Mutations in a minibinder against an HI0074 family protein

The starting design is a 76-residue minibinder that lays two helices against its target, a bacterial nucleotidyltransferase substrate binding protein of the HI0074 family. The first helix meets hydrophobic and acidic side chains, while the second covers hydrophobic surface bordered by arginines and lysines. All structures and outcomes here are computed predictions that have not been verified by measurement.

Target sequence: MKSKDIRWVQRFSNFNKALDKLEEAVSRIQEDYPIDKEGNIADDQFLDDILKEGLIQRFEYTHELAWNVMKDFLIHAGNTNIFGSKDASREAFSAGLIENGEIWMDMIKSRSKTSHTYNEETADEIFFKIMNQYIQEFIQFRDKMQEVKCNN

Starting binder sequence: VSEGERERRERVKREIKRTLRRARRAKAAVFRAFGRVREEERRGGAGLAEADRELERRLEELWAAVDRLLDLLAML

Computed backbone of the complex, before any changes:
């Protein structure tokens, strides 16, 4: 069986594309828009709202792909009790696929906030975390799963 | 700021609003496609390959919309 036919490897390909797009967005925001000390973009509220929503959307599907890569890998390795993103993240931490389990749990909390209580303060908080915390965790996860893929 | 510049900025803002609505619809489609993939996985996977291709198409559409949005924002 070729590695590309393995479920988690197929999902990992889509995760890599999503992460590339998220990294690009982070870089363009940092380069093209002045961000103040509080993480707000310039004195144009329209621009600020649109950029934050766009980045948060990229985070949402990137995180969805990431935890499904965890799930698909763990199922492939024989774990049959992965029912959601919390389970996947806990088991991924236990398996050594991620090192900062608390940040991944915070991502899940952020996803819930965007679904239930979306407001300017919530968007600002999540935008700041994506720019300063979550992007690094996704990069670490990509590097780990790439290592796993190459060793198998 | 000149009246012509103000008119240009308003046209760009209108295109941004259209593109944002496109991105929101594309996001909804991506998450529906995630759901179809999960359902096919649960049902033994006869339609899984088609569900995967649908998901990939929806992701590409979302990525294109968000890329366009960033380009438009840079024009302001």
């Amino acid at each position: 069986m070729k590695s590309k036919d393995i479920r988690w490897v197929q999902r990992f390909s889509n995760f890599n594309k999503a992460l590339d797009k998220l990294e690009e967005a982070v870089s363009r925001i940092q380069e093209d828009y002045p961000i103040d000390k509080e993480g707000n973009i310039a004195d144009d509220q329209f621009l600020d709202d649109i950029l934050k929503e766009g980045l948060i959307q990229r985070f949402e599907y990137t995180h969805e792909l990431a935890w499904n890569v965890m799930k698909d890998f763990l199922i492939h390795a024989g774990n049959t009790n992965i029912f959601g993103s919390k389970d996947a993240s806990r088991e991924a931490f236990s398996a050594g696929l991620i090192e900062n389990g608390e940040i991944w749990m915070d991502m899940i909390k952020s996803r819930s906030k965007t679904s239930h209580t979306y407001n300017e303060e919530t968007a600002d908080e999540i935008f700041f975390k994506i720019m300063n915390q979550y992007i690094q965790e996704f990069i670490q996860f990509r590097d780990k799963m790439q290592e796993v893929k190459c060793n198998n | 700021v000149s009246e012509g510049e103000r008119e240009r900025r308003e046209r760009v803002k209108r295109e941004i609003k259209r593109t944002l609505r496109r991105a929101r619809r594309a996001k909804a489609a991506v998450f529906r496609a995630f759901g179809r993939v999960r359902e096919e996985e649960r049902r033994g996977g006869a339609g899984l390959a088609e569900a995967d291709r649908e998901l990939e198409r929806r992701l590409e559409e979302l990525w294109a919309a968000v890329d366009r949005l960033l380009d438009l924002l840079a024009m302001l």

Each round mutates the baseline, the best design so far, and its mutations are carried forward only if they improve on it.

Round 1 makes F31Q in the first helix, where the phenylalanine rests against target Glu60, Tyr61 and Glu64. With F31Q in place, the binder is predicted to underperform the baseline. Glutamine only grazes target Tyr61, suggesting that this patch needs the ring's broad face.

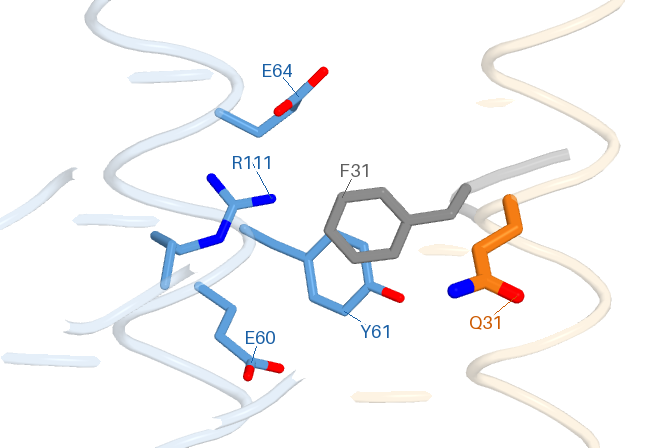
F31Q, with the old side chain gray, the new one orange, and target Glu60, Tyr61, Glu64 and Arg111 blue. Each close-up shows one of several predicted models, with close polar atoms joined by dashes; some don't hold up in repeat predictions, and the text doesn't count them.

Round 2 makes L59D in the second helix, replacing a leucine that touches target Asn14 and Leu65. The modelled binder holds the target less firmly. Aspartate meets target Tyr61 instead, and binder Trp63 loses its hydrogen bond to that tyrosine. A charge is probably costly on this partly nonpolar surface.

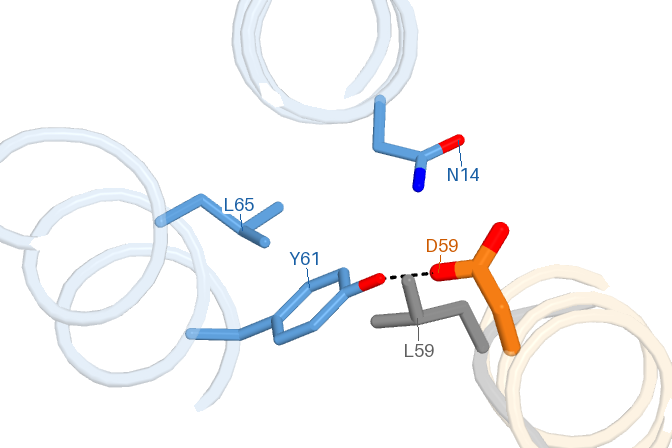
L59D beside target Asn14, Tyr61 and Leu65.

Round 3 introduces L70F, where leucine contacts target Ala25 and Arg28. With L70F applied, predicted binding is greatly enhanced, and this design becomes the baseline. The ring reaches target Leu51 and Gly54 as well as Ala25, plausibly filling room left by the small glycine and alanine.

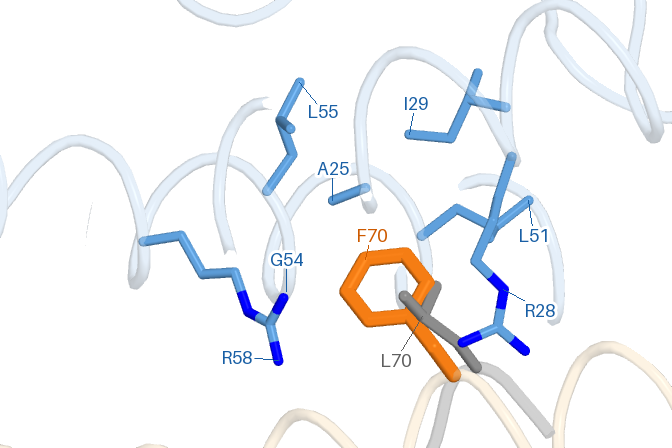
L70F among target Ala25, Arg28, Leu51 and Gly54.

Round 4 pairs F31I, at the ring lying on target Glu60, Glu64 and Arg111, with A74K, at an alanine that brushes target Tyr33. The pair is predicted to be highly detrimental to binding. Isoleucine finds no stable contact, and lysine brings positive charge near target Arg28. Either could account for the loss.

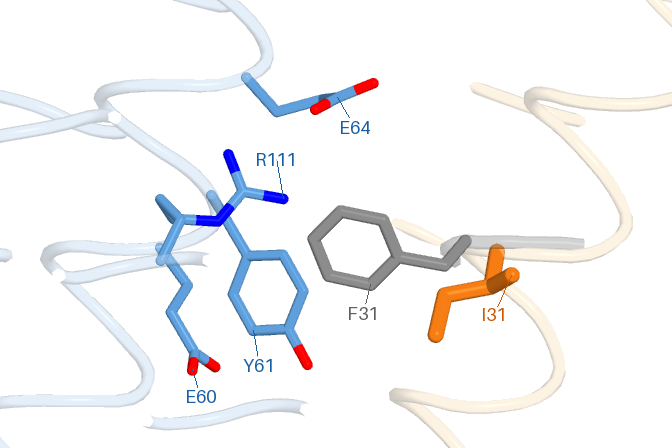
F31I with target Glu60, Tyr61, Glu64 and Arg111.

Round 5 tests L55W at a leucine in marginal contact with target Arg11. This variant is computed to bind much worse. Tryptophan gains target Asn14 and Leu65, but binder Phe31 and Phe34 both lose packing, so its bulk may displace useful neighbours.

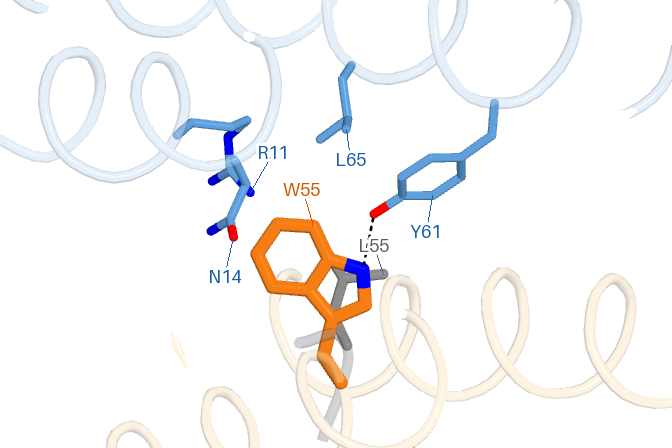
L55W near target Arg11, Asn14 and Leu65.

In round 6, L48V shortens a side chain lying against target Arg7. Taken alone, the variant is expected to bind about as tightly as the baseline, and it is not kept. Valine preserves the contact, so leucine's extra carbon seems dispensable.

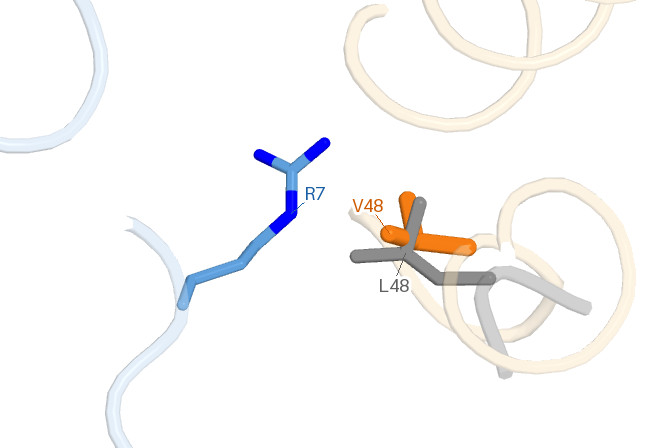
L48V next to target Arg7.

Round 7 combines V66T and L73A. The valine touches target Arg58, and the leucine sits against target Leu47, Ile50 and Leu51. With both in place, the binder is predicted to outbind the baseline, and it takes over that role. Threonine hydrogen-bonds to target Arg58, while alanine retains only glancing contacts. The new bond may outweigh the lost packing, but neither mutation is tested alone.

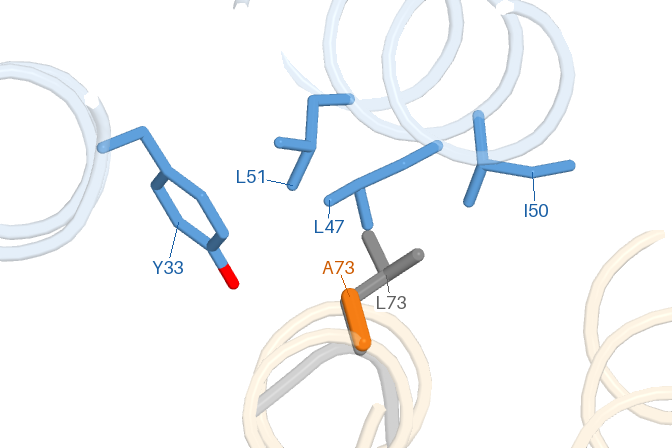
L73A with target Tyr33, Leu47, Ile50 and Leu51.

Round 8 applies F31H and F34Y. Binder Phe31 covers target Glu60, Tyr61, Glu64 and Arg111, and binder Phe34 meets target Glu64 and Leu65. In the model, the binder holds the target far less firmly. Histidine scarcely reaches target Tyr61, and the new tyrosine trades target Leu65 for hydrogen bonds to Arg11 and Asn68. These bonds apparently cannot replace the packing of the original rings.

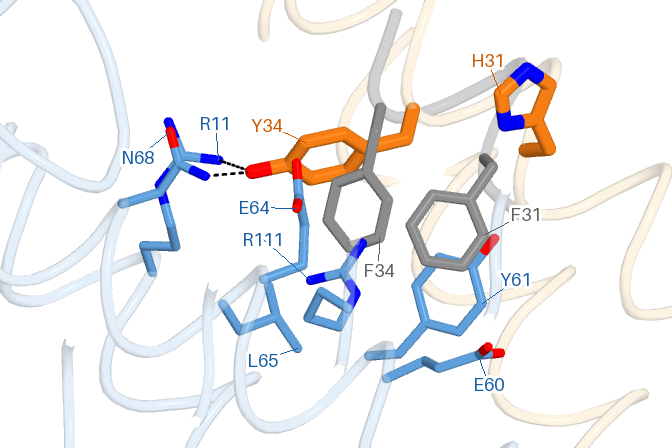
F31H and F34Y near target Arg11, Tyr61, Glu64 and Asn68.

Round 9 joins L59F, at a leucine touching target Asn14, Tyr61 and Leu65, with A74W, where the backbone hydrogen-bonds to target Tyr33. Predicted binding is sharply reduced. Phenylalanine loses target Asn14, tryptophan engages target Arg28 and Asp32, and binder Phe70 loses its backbone bond to that arginine. Added bulk at either site may disturb the seating of the helix.

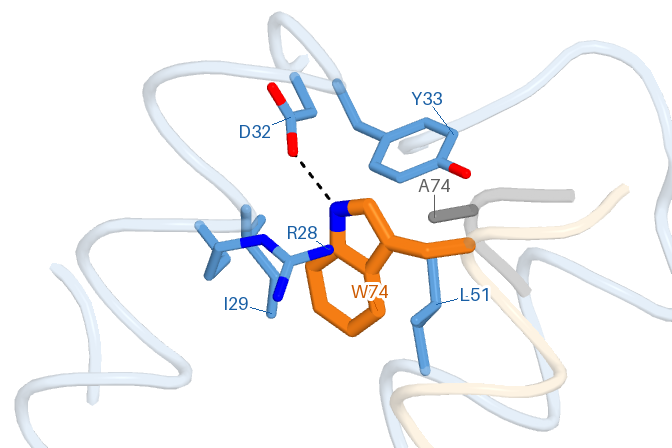
A74W beside target Arg28, Asp32 and Tyr33.

Round 10 makes K17L, where the binder's lysine leans on target Phe46. The mutation is predicted to be roughly neutral for binding and is set aside. Leucine touches the same ring, presumably doing what the lysine's hydrocarbon stem already does.

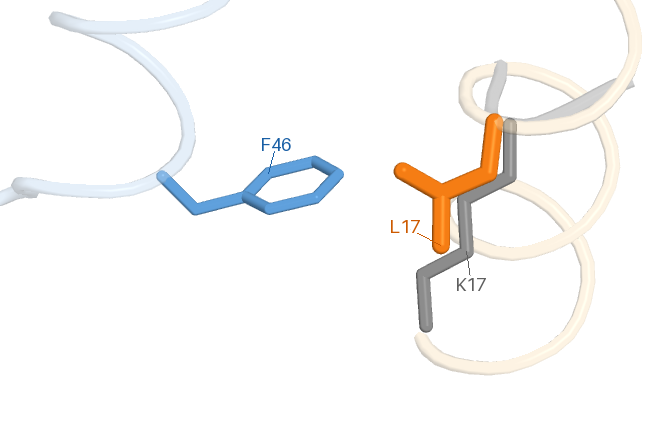
K17L next to target Phe46.

Round 11 couples F31V, at the ring over target Tyr61 and its neighbours, with D67N, at an aspartate that forms salt bridges with target Lys21 and Arg58. The variant binds much worse in the prediction. Valine hardly touches the target, and asparagine keeps only a hydrogen bond to target Arg58. Lost packing and lost charge pairing may both contribute.

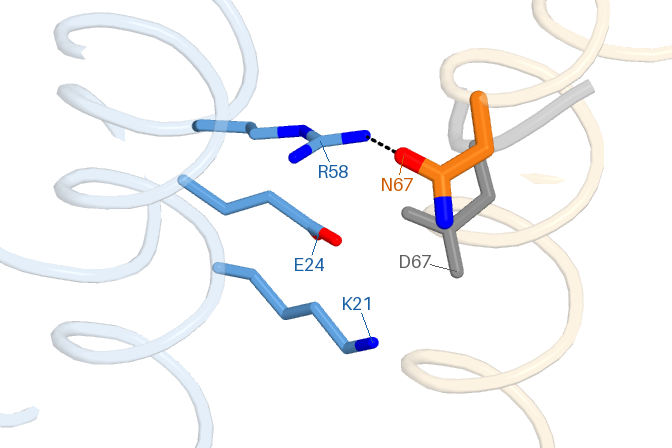
D67N with target Lys21, Glu24 and Arg58.

In round 12, F70N replaces a ring now surrounded by target Ala25, Ile29, Leu51, Gly54 and Arg58. On its own, this mutation is expected to leave binding less tight than the baseline's. Asparagine contacts only target Arg28, probably leaving the hydrophobic pocket unfilled.

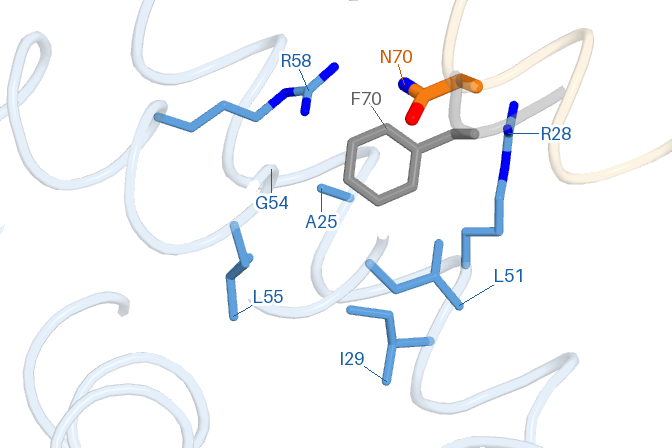
F70N among target Ala25, Arg28, Leu51 and Gly54.

Round 13 combines D67Y, at the aspartate paired with target Lys21 and Arg58, with F70W in the pocket by target Gly54. With these in place, the binder is predicted to fall far short of the baseline. Tyrosine exchanges the salt bridges for hydrogen bonds to target Lys21 and Glu24, and tryptophan misses target Gly54 and Arg58. The missing charge, an oversized ring or both could be responsible.

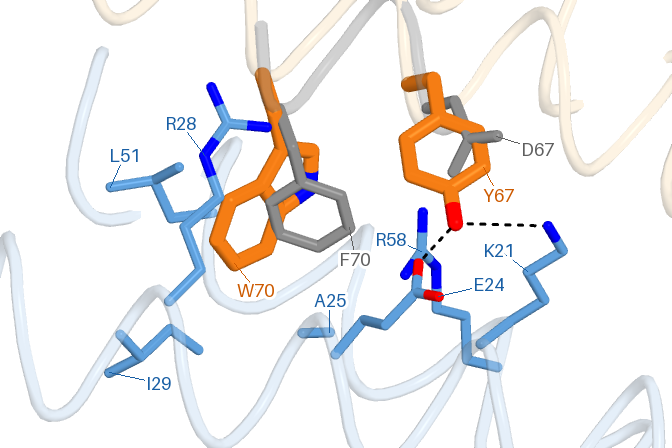
D67Y and F70W near target Lys21, Glu24, Ala25 and Arg58.

Round 14 makes W63F and F70I. The tryptophan spans target Lys17, Ala18 and Lys21 and hydrogen-bonds to Tyr61, while binder Phe70 reaches target Leu51 and Gly54. The modelled binder grips the target less firmly. Binder Phe63 keeps the packing without the hydrogen bond, and isoleucine touches only target Ala25 and Arg28. Incomplete filling of the pocket is a plausible cause, though it is not isolated here.

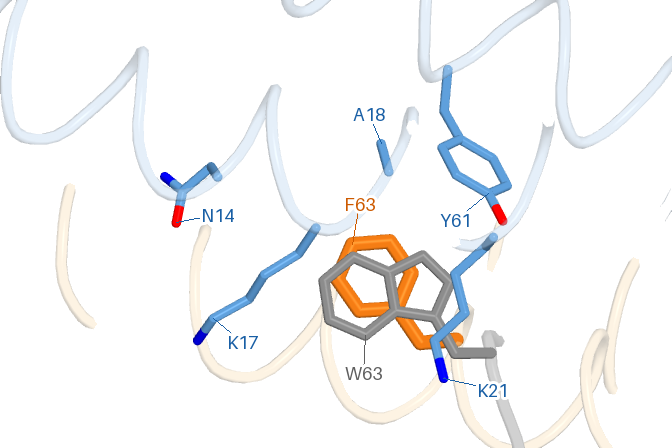
W63F with target Lys17, Ala18, Lys21 and Tyr61.

Round 15 tests F34H at the ring against target Glu64 and Leu65. With F34H applied, predicted binding is reduced. Histidine hydrogen-bonds to target Arg11 and meets Tyr61 but leaves Leu65, and binder Phe31 also sheds contacts. A nonpolar ring seems better suited here.

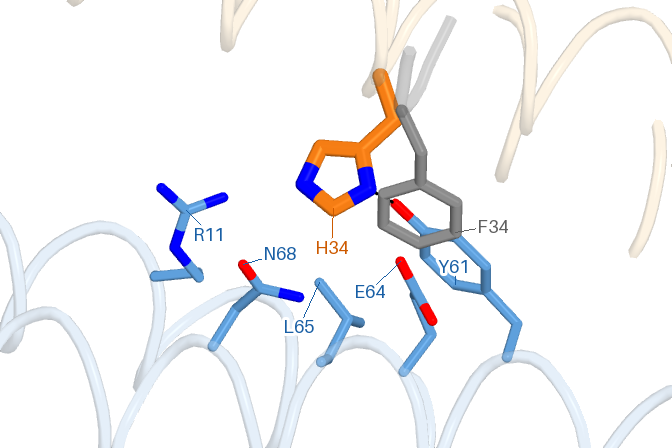
F34H beside target Arg11, Tyr61, Glu64 and Leu65.

Round 16 pairs W63Y, at the tryptophan on target Lys17, Ala18, Lys21 and Tyr61, with T66E, at the threonine bonded to target Arg58. Together they are predicted to benefit binding, and both enter the baseline. The new tyrosine preserves the packing and hydrogen-bonds to the backbone of target Ala18. Glutamate forms a salt bridge with target Arg58 and a hydrogen bond with target Tyr61. This polar network likely helps, although the credit cannot be divided.

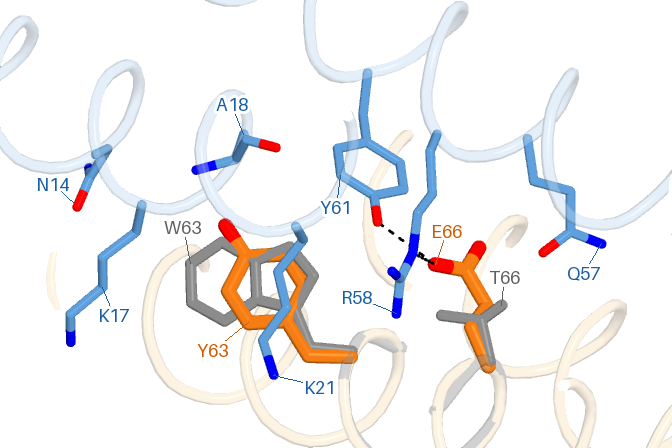
W63Y and T66E with target Ala18, Lys21, Arg58 and Tyr61.

Round 17 applies F31K and F70E, replacing the rings at the target's Tyr61 patch and Gly54 pocket, respectively. This variant is computed to bind far worse. Lysine only skims target Tyr61, while glutamate pairs with target Arg28 and Arg58 but gives up the pocket. The salt bridges apparently do not repay the lost aromatic packing.

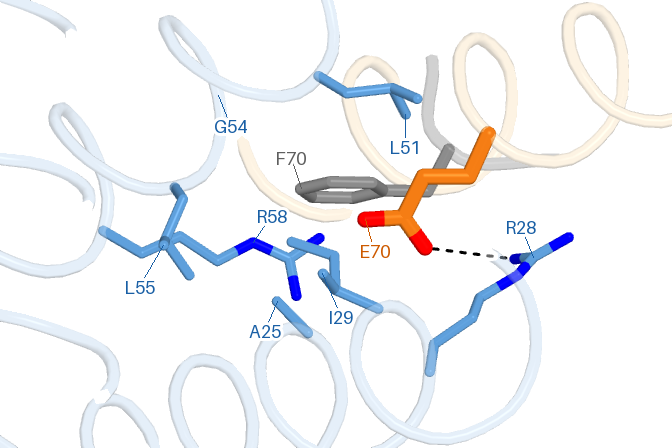
F70E among target Ala25, Arg28, Gly54 and Arg58.

Round 18 combines L59Y, at the leucine on target Asn14 and Tyr61, with F70L, at the ring on target Ala25, Leu51, Gly54 and Arg58. The variant is expected to bind much less tightly than the baseline. Tyrosine adds contact with target Leu65, but the restored leucine retreats to target Ala25 and Arg28. Given round 3, the reversion probably explains much of the loss.

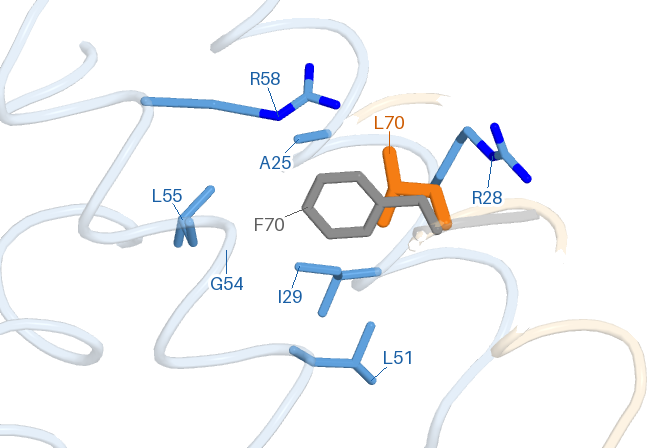
F70L with target Ala25, Arg28, Leu51 and Gly54.

The best design overall comes from round 16 and carries W63Y, V66E, L70F and L73A relative to the start. It is predicted to bind far better than the starting design, and its interface is modelled with confidence.

Final binder sequence: VSEGERERRERVKREIKRTLRRARRAKAAVFRAFGRVREEERRGGAGLAEADRELERRLEELYAAEDRLFDLAAML

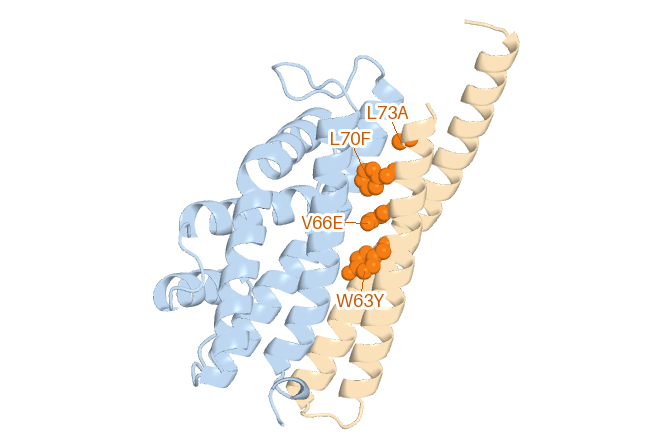
The final complex, with the target pale blue, the binder pale orange and side chains that differ from the start as orange spheres.

The predictions favor a binder anchored by aromatic rings. Phenylalanine suits binder position 70, in the pocket formed by target Ala25, Leu51 and Gly54, and binder positions 31 and 34, over target Tyr61, Glu64 and Leu65. Leucine is the best residue tried at binder position 59. On the less direct evidence of paired mutations, the binder does well with Tyr63 and with acidic Glu66 and Asp67 facing target Arg58, and it accommodates Ala73. Binder positions 17 and 48 tolerate the aliphatic replacements tested.

The predictions disfavor smaller or more polar substitutes for the three phenylalanines, even those that add hydrogen bonds or salt bridges. They also argue against aspartate at binder position 59 and tryptophan at 55 and, more tentatively, against removing the charge at 67 or placing a bulky or positive side chain at 74.